An arginine juts from the middle of a run of three on a short helical stretch of the retroviral-like aspartic protease from Microcystis. Beside it lie loops that offer an isoleucine, a tyrosine and several charged side chains. A 92-residue minibinder is modelled against this surface. All structures here are computed, and calculation rather than measurement also decides whether an edit strengthens binding, weakens it or leaves it alone.

Target sequence: MYQFGNLQSEEYACPEVSIVIYNPLDDYKGDTQGEKVNAIVDTGAEMTVVPQSTINALRRRSINEFETYPIIMENADGSTVICDVYRLCVRLIESEESESNGQENLQINSIEKEIDIISLPNKEYALIGRDFLDLYKVVFNFTNKVWGFCDETNCQIS

Starting binder: GILRFKVEPEALNALKKGESILFQVPAGAKKVPGVEVLDATNEPLLVNMQLTKDKKGNYSAKARVLDEKTDKVIPATASFDPKERTIYVDVQ

A model of the two together, with the target as the first chain:
Amino acid sequence: MYQFGNLQSEEYACPEVSIVIYNPLDDYKGDTQGEKVNAIVDTGAEMTVVPQSTINALRRRSINEFETYPIIMENADGSTVICDVYRLCVRLIESEESESNGQENLQINSIEKEIDIISLPNKEYALIGRDFLDLYKVVFNFTNKVWGFCDETNCQIS
Amino acid sequence: GILRFKVEPEALNALKKGESILFQVPAGAKKVPGVEVLDATNEPLLVNMQLTKDKKGNYSAKARVLDEKTDKVIPATASFDPKERTIYVDVQ
């Protein structure tokens, strides 16, 4: 279960989660397994976006270069921009589970996906878009300011 | 030039067949977990190294070197001498 928070707005909290970004081409064991960043869940976004600073930090610790390619995106005014896209894995972290055991836990039930990620400068948090969310049933409770993933047999968030 | 990194016996012994281990050595470091730096340098280099033990028990090394000030990748190759427990990184 995850919480809402104020990364985007002091007045209107939105669904938030910490994520890890890692290069699926790196196959190693150790304490460093990617770059952590806070994210909001943005159902209005088609693609997942991460801060350029997160990408740069991950690149500095990677043994392999990232798969990257340019795309053309259209602004609302009809103008176009060329953005870099990185093929990386996104994994959601449940912070309460990590803290409760006092050590790094197995990621057996990790919620993760290899996707194309757009990076943006001057961003301090990531946006989880529909490219990630489309595999899951997601429930939001705006009254209690919690959200989570569910299946047919356990669709409760409180 | 060539930079040398001594792998600690404990780290080498913990590496099982089919596994890899990553070492990250920032500029100016003399030692990081699992590796001792054998060569002094004034270069602002971040040296990432991967040591792999294949299914037959043979070792190989890979390195990626960055200029810490510019984040530019500097061409480099790596090798491992298991008798000396040393990774050699040849930085262009």

In the starting model, binder strands 2, 4 and 5 face the site. The central arginine, target R60, is met by binder L46, L66 and D71, while binder L22, Q50, K62 and R64 gather around target I63. Every edit is made to the binder, and each mutant is compared with the parent, the best design up to that point.

The first mutant carries L22F, on strand 2, where the leucine rests against target Y28 and I63. The edit is predicted to boost binding. The phenylalanine lies against target R61 instead, while binder S20 loses its hydrogen bond to the backbone of target D27 and binder N48 its packing with R61. An aromatic ring offers a broad face to an arginine, which may outweigh those losses. This mutant becomes the parent.

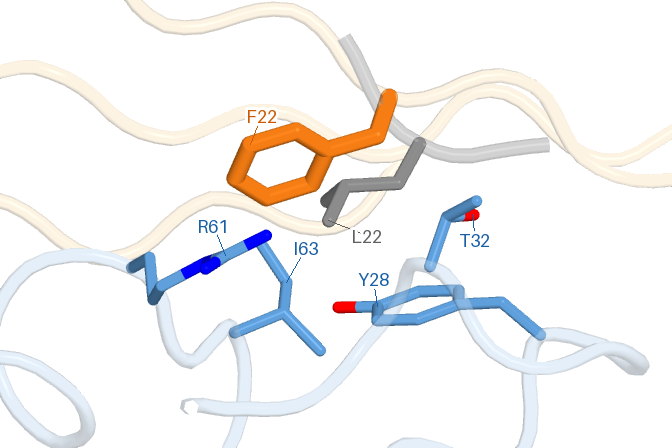
L22F is shown with target Y28, T32, R61 and I63, with the old side chain gray, the new one orange and target residues blue, as in all the close-ups. In every panel, a dashed line is a polar contact in that particular model; some don't hold up in repeat predictions, and the text doesn't count them.

R64N/L66P alters strand 5. Binder R64 hydrogen-bonds to the backbone of target R59 and N64, lies along I63, N64 and E65, and forms a salt bridge with E65, despite the like charge of R59 nearby. Binder L66 only grazes R59 and R60. Predicted affinity decreases sharply, and the model cannot place the binder reliably. Asparagine lacks arginine's reach and charge, and proline removes a backbone NH from a strand, so either could be responsible.

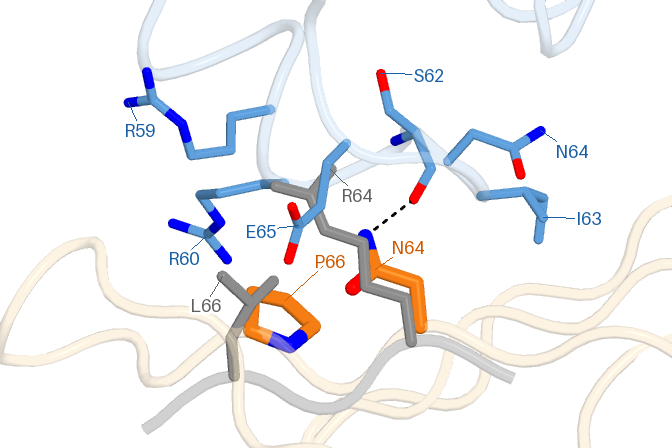
R64N/L66P is shown with target R59, R60, S62, I63, N64 and E65.

In Q24N/K55E, the strand 2 glutamine being replaced hydrogen-bonds to the backbone of target R60, and the loop lysine has no lasting contact. The mutant comes out ahead in the prediction. Binder N24 bonds to the backbone of target R61 and nestles against that residue, and E55 forms a salt bridge with target K29. Binder S20 also gains contact with Y28 and a backbone hydrogen bond with D31, which F22 now touches too. The charge reversal plausibly turns a repulsion into an attraction, though its share cannot be separated from that of the shorter amide. Both edits are carried forward.

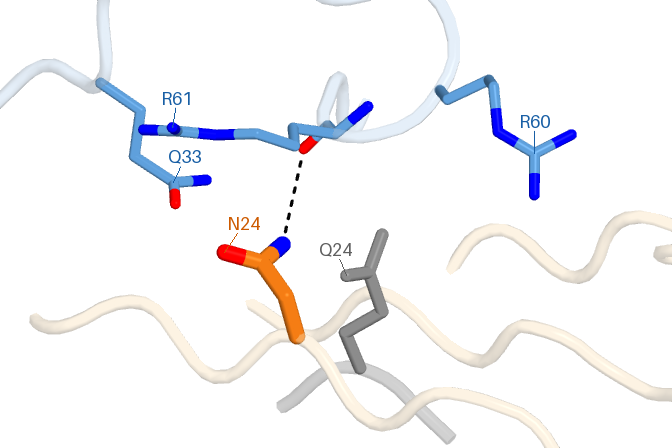
Q24N is shown with target Q33, R60 and R61.

R64K exchanges one positive side chain for another. In this parent the arginine bonds to the backbone of target R59 and S62, contacts I63 and N64, and pairs with E65. The swap is expected to hurt. Lysine keeps the backbone bonds and the I63 contact but lets go of N64 and E65, although binder V73 now reaches E65. The missing salt bridge is a likely cost, since a single amino group has fewer ways to bridge partners than a guanidinium.

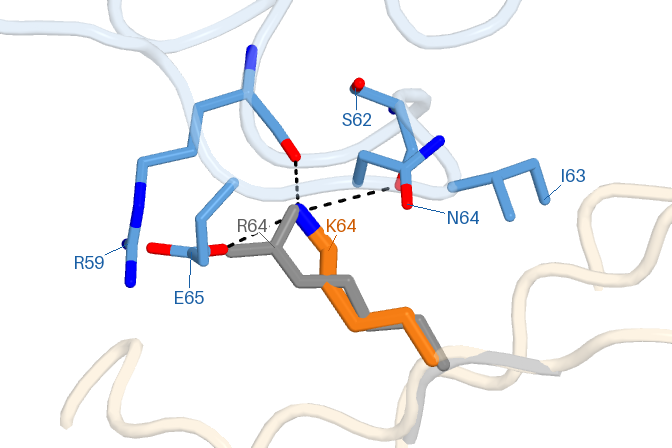
R64K is shown with target R59, S62, I63, N64 and E65.

E19D/A27D/L46Q touches three parts of the binder. E19 on strand 2 brushes target Y28 and D31, A27 sits in a loop clear of the target, and L46 on strand 4 leans on R60. The combination is predicted to diminish binding greatly. Binder D19 only skims K29, D27 finds no partner and Q46 hardly reaches R60. The hydrogen bonds from binder S20 to target D31 and from binder Q50 to target D26 also vanish. Loss of nonpolar cover for the stem of R60 may contribute, but no edit is isolated.

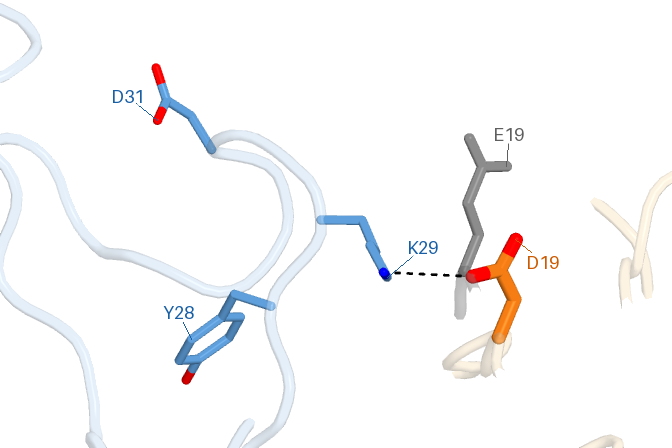
E19D is shown with target Y28, K29 and D31.

F22Y/K62L/R64L comes next. Binder F22 now lies among target D26, D31, T32, Q33 and I63; K62 touches I63 and hydrogen-bonds to target N64; and R64 holds its network from R59 to E65. The mutant falls far behind in the prediction, with no dependable binding arrangement. Leucine side chains can supply neither hydrogen bonds nor a salt bridge, and the added hydroxyl may crowd the ring's surroundings.

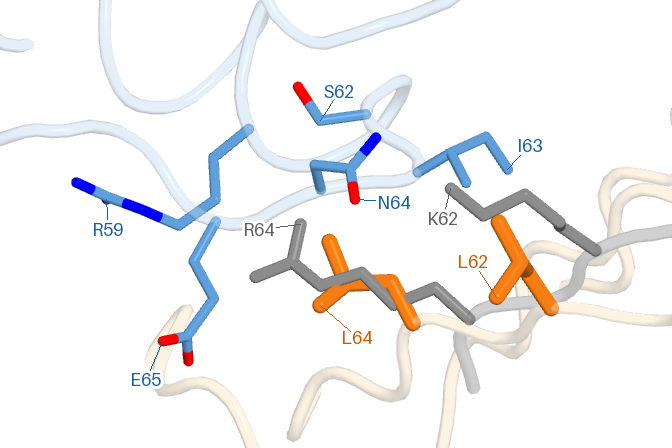
R64L and K62L are shown with target R59, S62, I63, N64 and E65.

L46V/E55Q/K62R makes three conservative exchanges, at the binder residues that meet target R60, K29, and I63 with N64, respectively. Together they are expected to hurt badly. Valine scarcely reaches R60, neutral Q55 loses K29, and binder R62 keeps the bond to N64 but leaves I63. Binder N24 gains a bond to the R60 backbone, yet S20 releases D31 and F22 releases D31 and T32. Small losses across the interface probably add up.

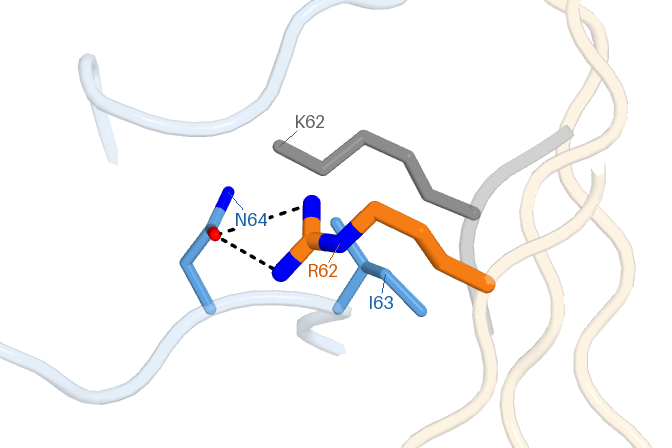
K62R is shown with target I63 and N64.

T86I changes a strand 7 residue that makes no persistent contact with the target. Predicted affinity decreases. The isoleucine is no more engaged, but across the binder S20 loses target Y28 and D31, and F22 trades T32 for Y28. The effect appears indirect, and the contacts do not reveal its cause.

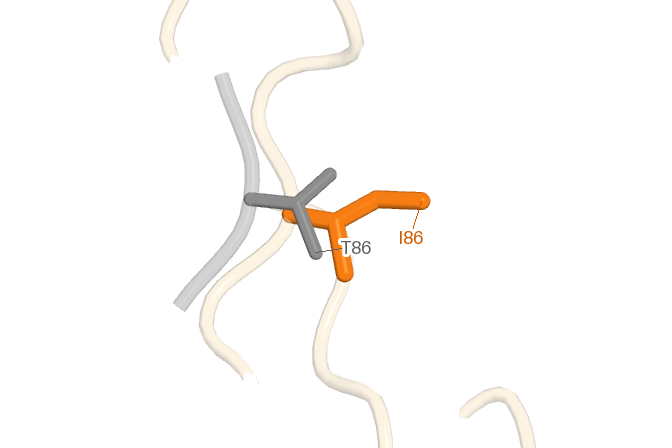
T86I is shown, with no target residue close enough to draw.

R64K/D71S combines the lysine swap at the E65 salt bridge with an edit to a loop aspartate, which bonds through its backbone to target R59 and pairs with R60. The pair is predicted to diminish binding severely, and the binder's placement becomes uncertain. Both salt bridges may be compromised, as serine has no charge to offer R60.

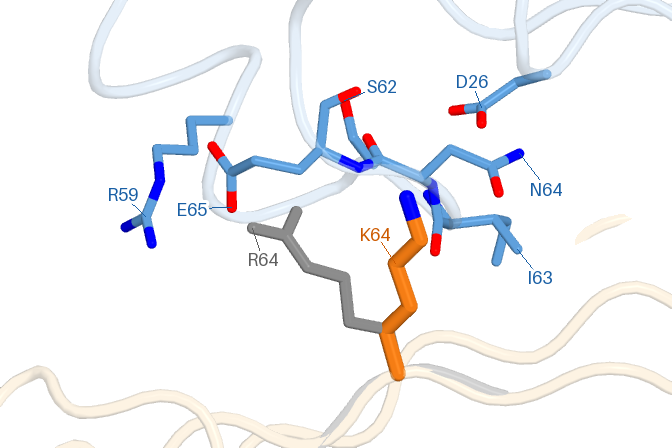
R64K, with the mutant overlaid on the parent's pose, is shown with target D26, R59, S62, I63, N64 and E65.

N24L/R64Q/L66A replaces the asparagine that holds target R61, the arginine that spans R59 to E65, and a leucine lying against R60. The prediction puts it well behind the parent and yields no trustworthy complex. Each edit removes something different (a hydrogen-bonding amide, a charge and a nonpolar surface), so the blame cannot be apportioned.

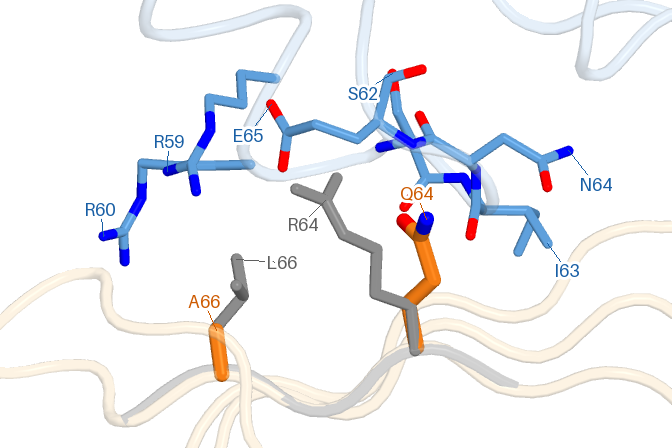
R64Q and L66A, overlaid on the parent's pose, are shown with target R59, R60, S62, I63, N64 and E65.

E19R/F22M/R64K reverses the charge at the fringe near target Y28 and D31, replaces the ring between D31 and I63, and again puts lysine in place of the arginine paired with E65. Predicted affinity drops steeply, and no convincing fit emerges. Flexible methionine may fill the ring's space poorly, though the other edits could matter as much.

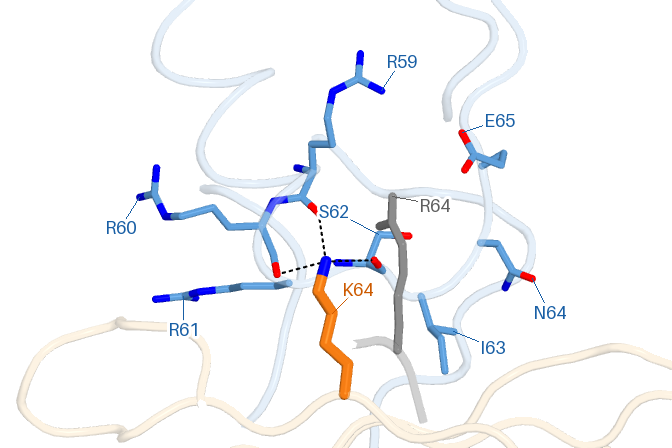
R64K is shown with target R59, R60, R61, S62, I63, N64 and E65.

E19S/D71S removes two binder carboxylates, one just touching target Y28 and D31, the other paired with R60. This is expected to hurt a great deal, and the model settles on no reliable orientation. Of the two acids, D71 has the more substantial contacts and is the likelier cause.

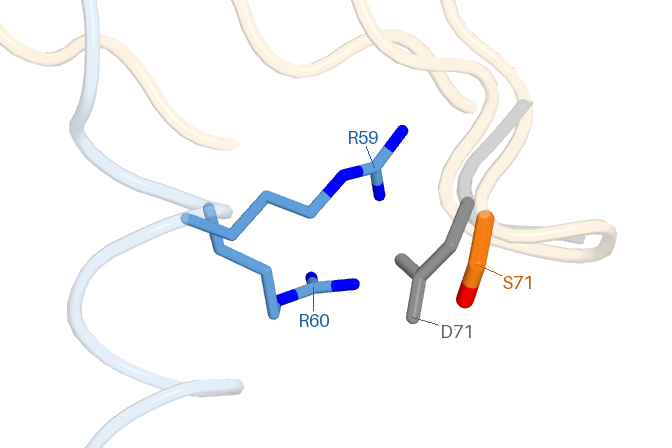
D71S, overlaid on the parent's pose, is shown with target R59 and R60.

D71S then appears alone, at the residue that engages target R59 and R60. By itself it is predicted to diminish binding drastically, again leaving the complex ill defined. This edit is therefore sufficient to account for the large losses in both double mutants that contain it. Serine retains a backbone for R59, so the inference is that the carboxylate opposite R60 anchors the interface.

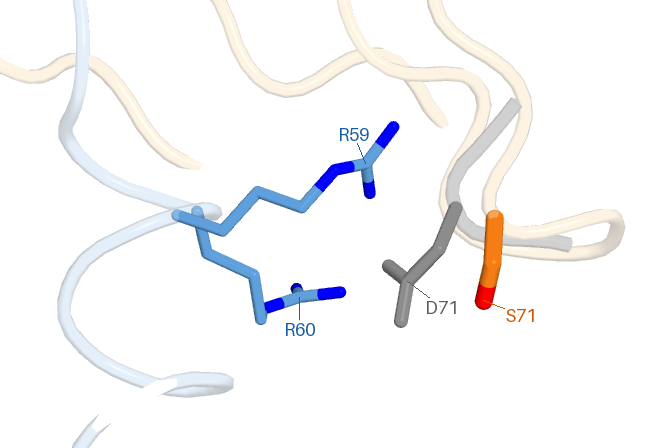
The single edit D71S, overlaid on the parent's pose, is shown with target R59 and R60.

E8D/K83D alters two loop residues that stay clear of the target. Predicted affinity is essentially unchanged. Neither aspartate finds a partner, and extra negative charge away from the site seems to offer little. The parent is retained.

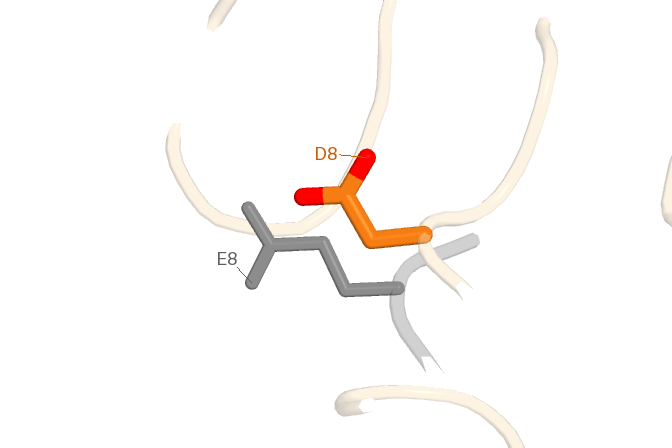
E8D is shown, with no target residue near enough to draw.

E19S/A63V/R64K joins the edits at the Y28 and D31 fringe and at the E65 salt bridge with one at binder A63, a strand 5 residue without a regular target contact. This mutant comes out ahead in the prediction. S19 still only brushes Y28 and D31, and V63 lightly touches target I63. Here K64 does form the salt bridge with E65, while bonding to S62 and the R59 backbone and lying along I63 and E65; binder V73 also meets E65. Since R64K alone was unfavorable, its context evidently matters. Valine suits a strand and may help position the lysine, but a role for E19S cannot be excluded. All three edits pass into the new parent.

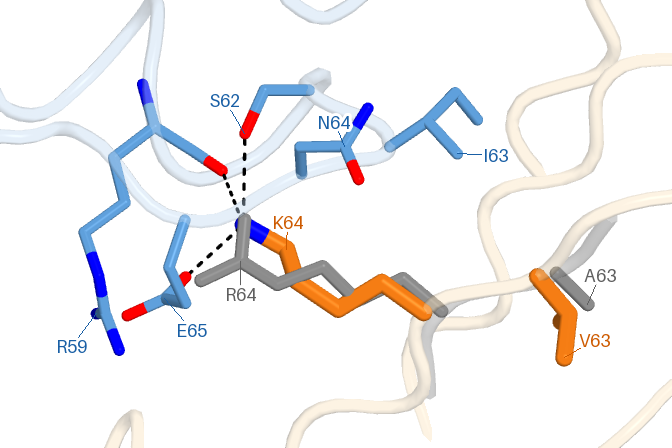
R64K and A63V are shown with target R59, S62, I63, N64 and E65.

L46G/Q50I edits strand 4, where the leucine covers target R60 and the glutamine touches I63 and bonds to the D26 backbone. Predicted affinity decreases heavily, and the binder has no well-supported position. Glycine strips away the side chain and may loosen the strand, while isoleucine cannot replace the amide's hydrogen bond.

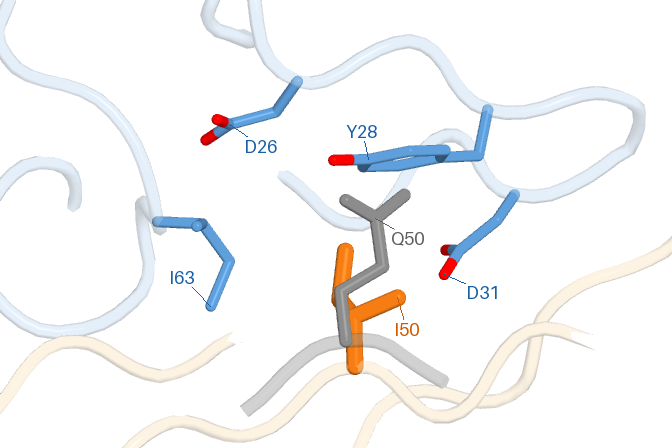
Q50I is shown with target D26, Y28, D31 and I63.

The best design overall carries E19S/L22F/Q24N/K55E/A63V/R64K. It comes out far ahead of the starting binder in the prediction, with a confidently modelled interface.

Final binder: GILRFKVEPEALNALKKGSSIFFNVPAGAKKVPGVEVLDATNEPLLVNMQLTKDEKGNYSAKVKVLDEKTDKVIPATASFDPKERTIYVDVQ

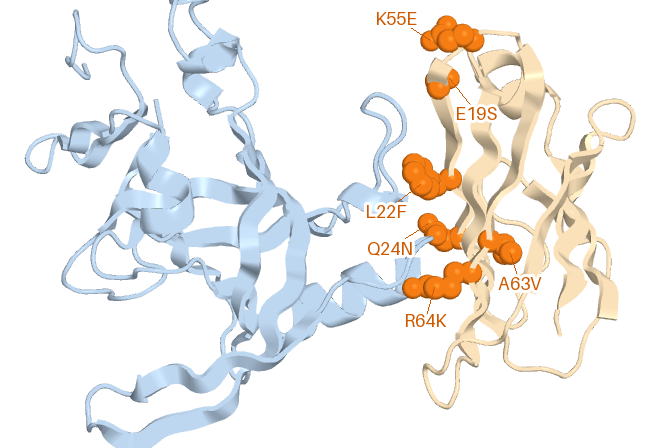
The whole final complex is shown with the target pale blue, the binder pale orange and the side chains that differ from the start as orange spheres.

The predictions favor a binder that meets target R60 with both charge and nonpolar surface: aspartate at binder position 71, which has the clearest support, and leucines at 46 and 66, which were changed only alongside other edits. Position 64 appears to need a long, positive side chain that reaches target E65 while hydrogen-bonding around R59 and S62. Arginine serves, and lysine was favored only together with S19 and V63. Phenylalanine is preferred to leucine at 22, where it ends up between target D31, T32, Q33 and I63. Asparagine at 24 for R61 and glutamate at 55 for K29 are favored as a pair, and the best model keeps Q50 and K62 against I63 and the backbone of S20 bonded to D31.

The calculations argue against neutralizing position 71, and against combinations that remove the charge at 64, shrink or polarize the leucines around R60, or put nonpolar side chains in place of hydrogen-bonding ones. They also caution against assuming that a conservative or distant edit is harmless.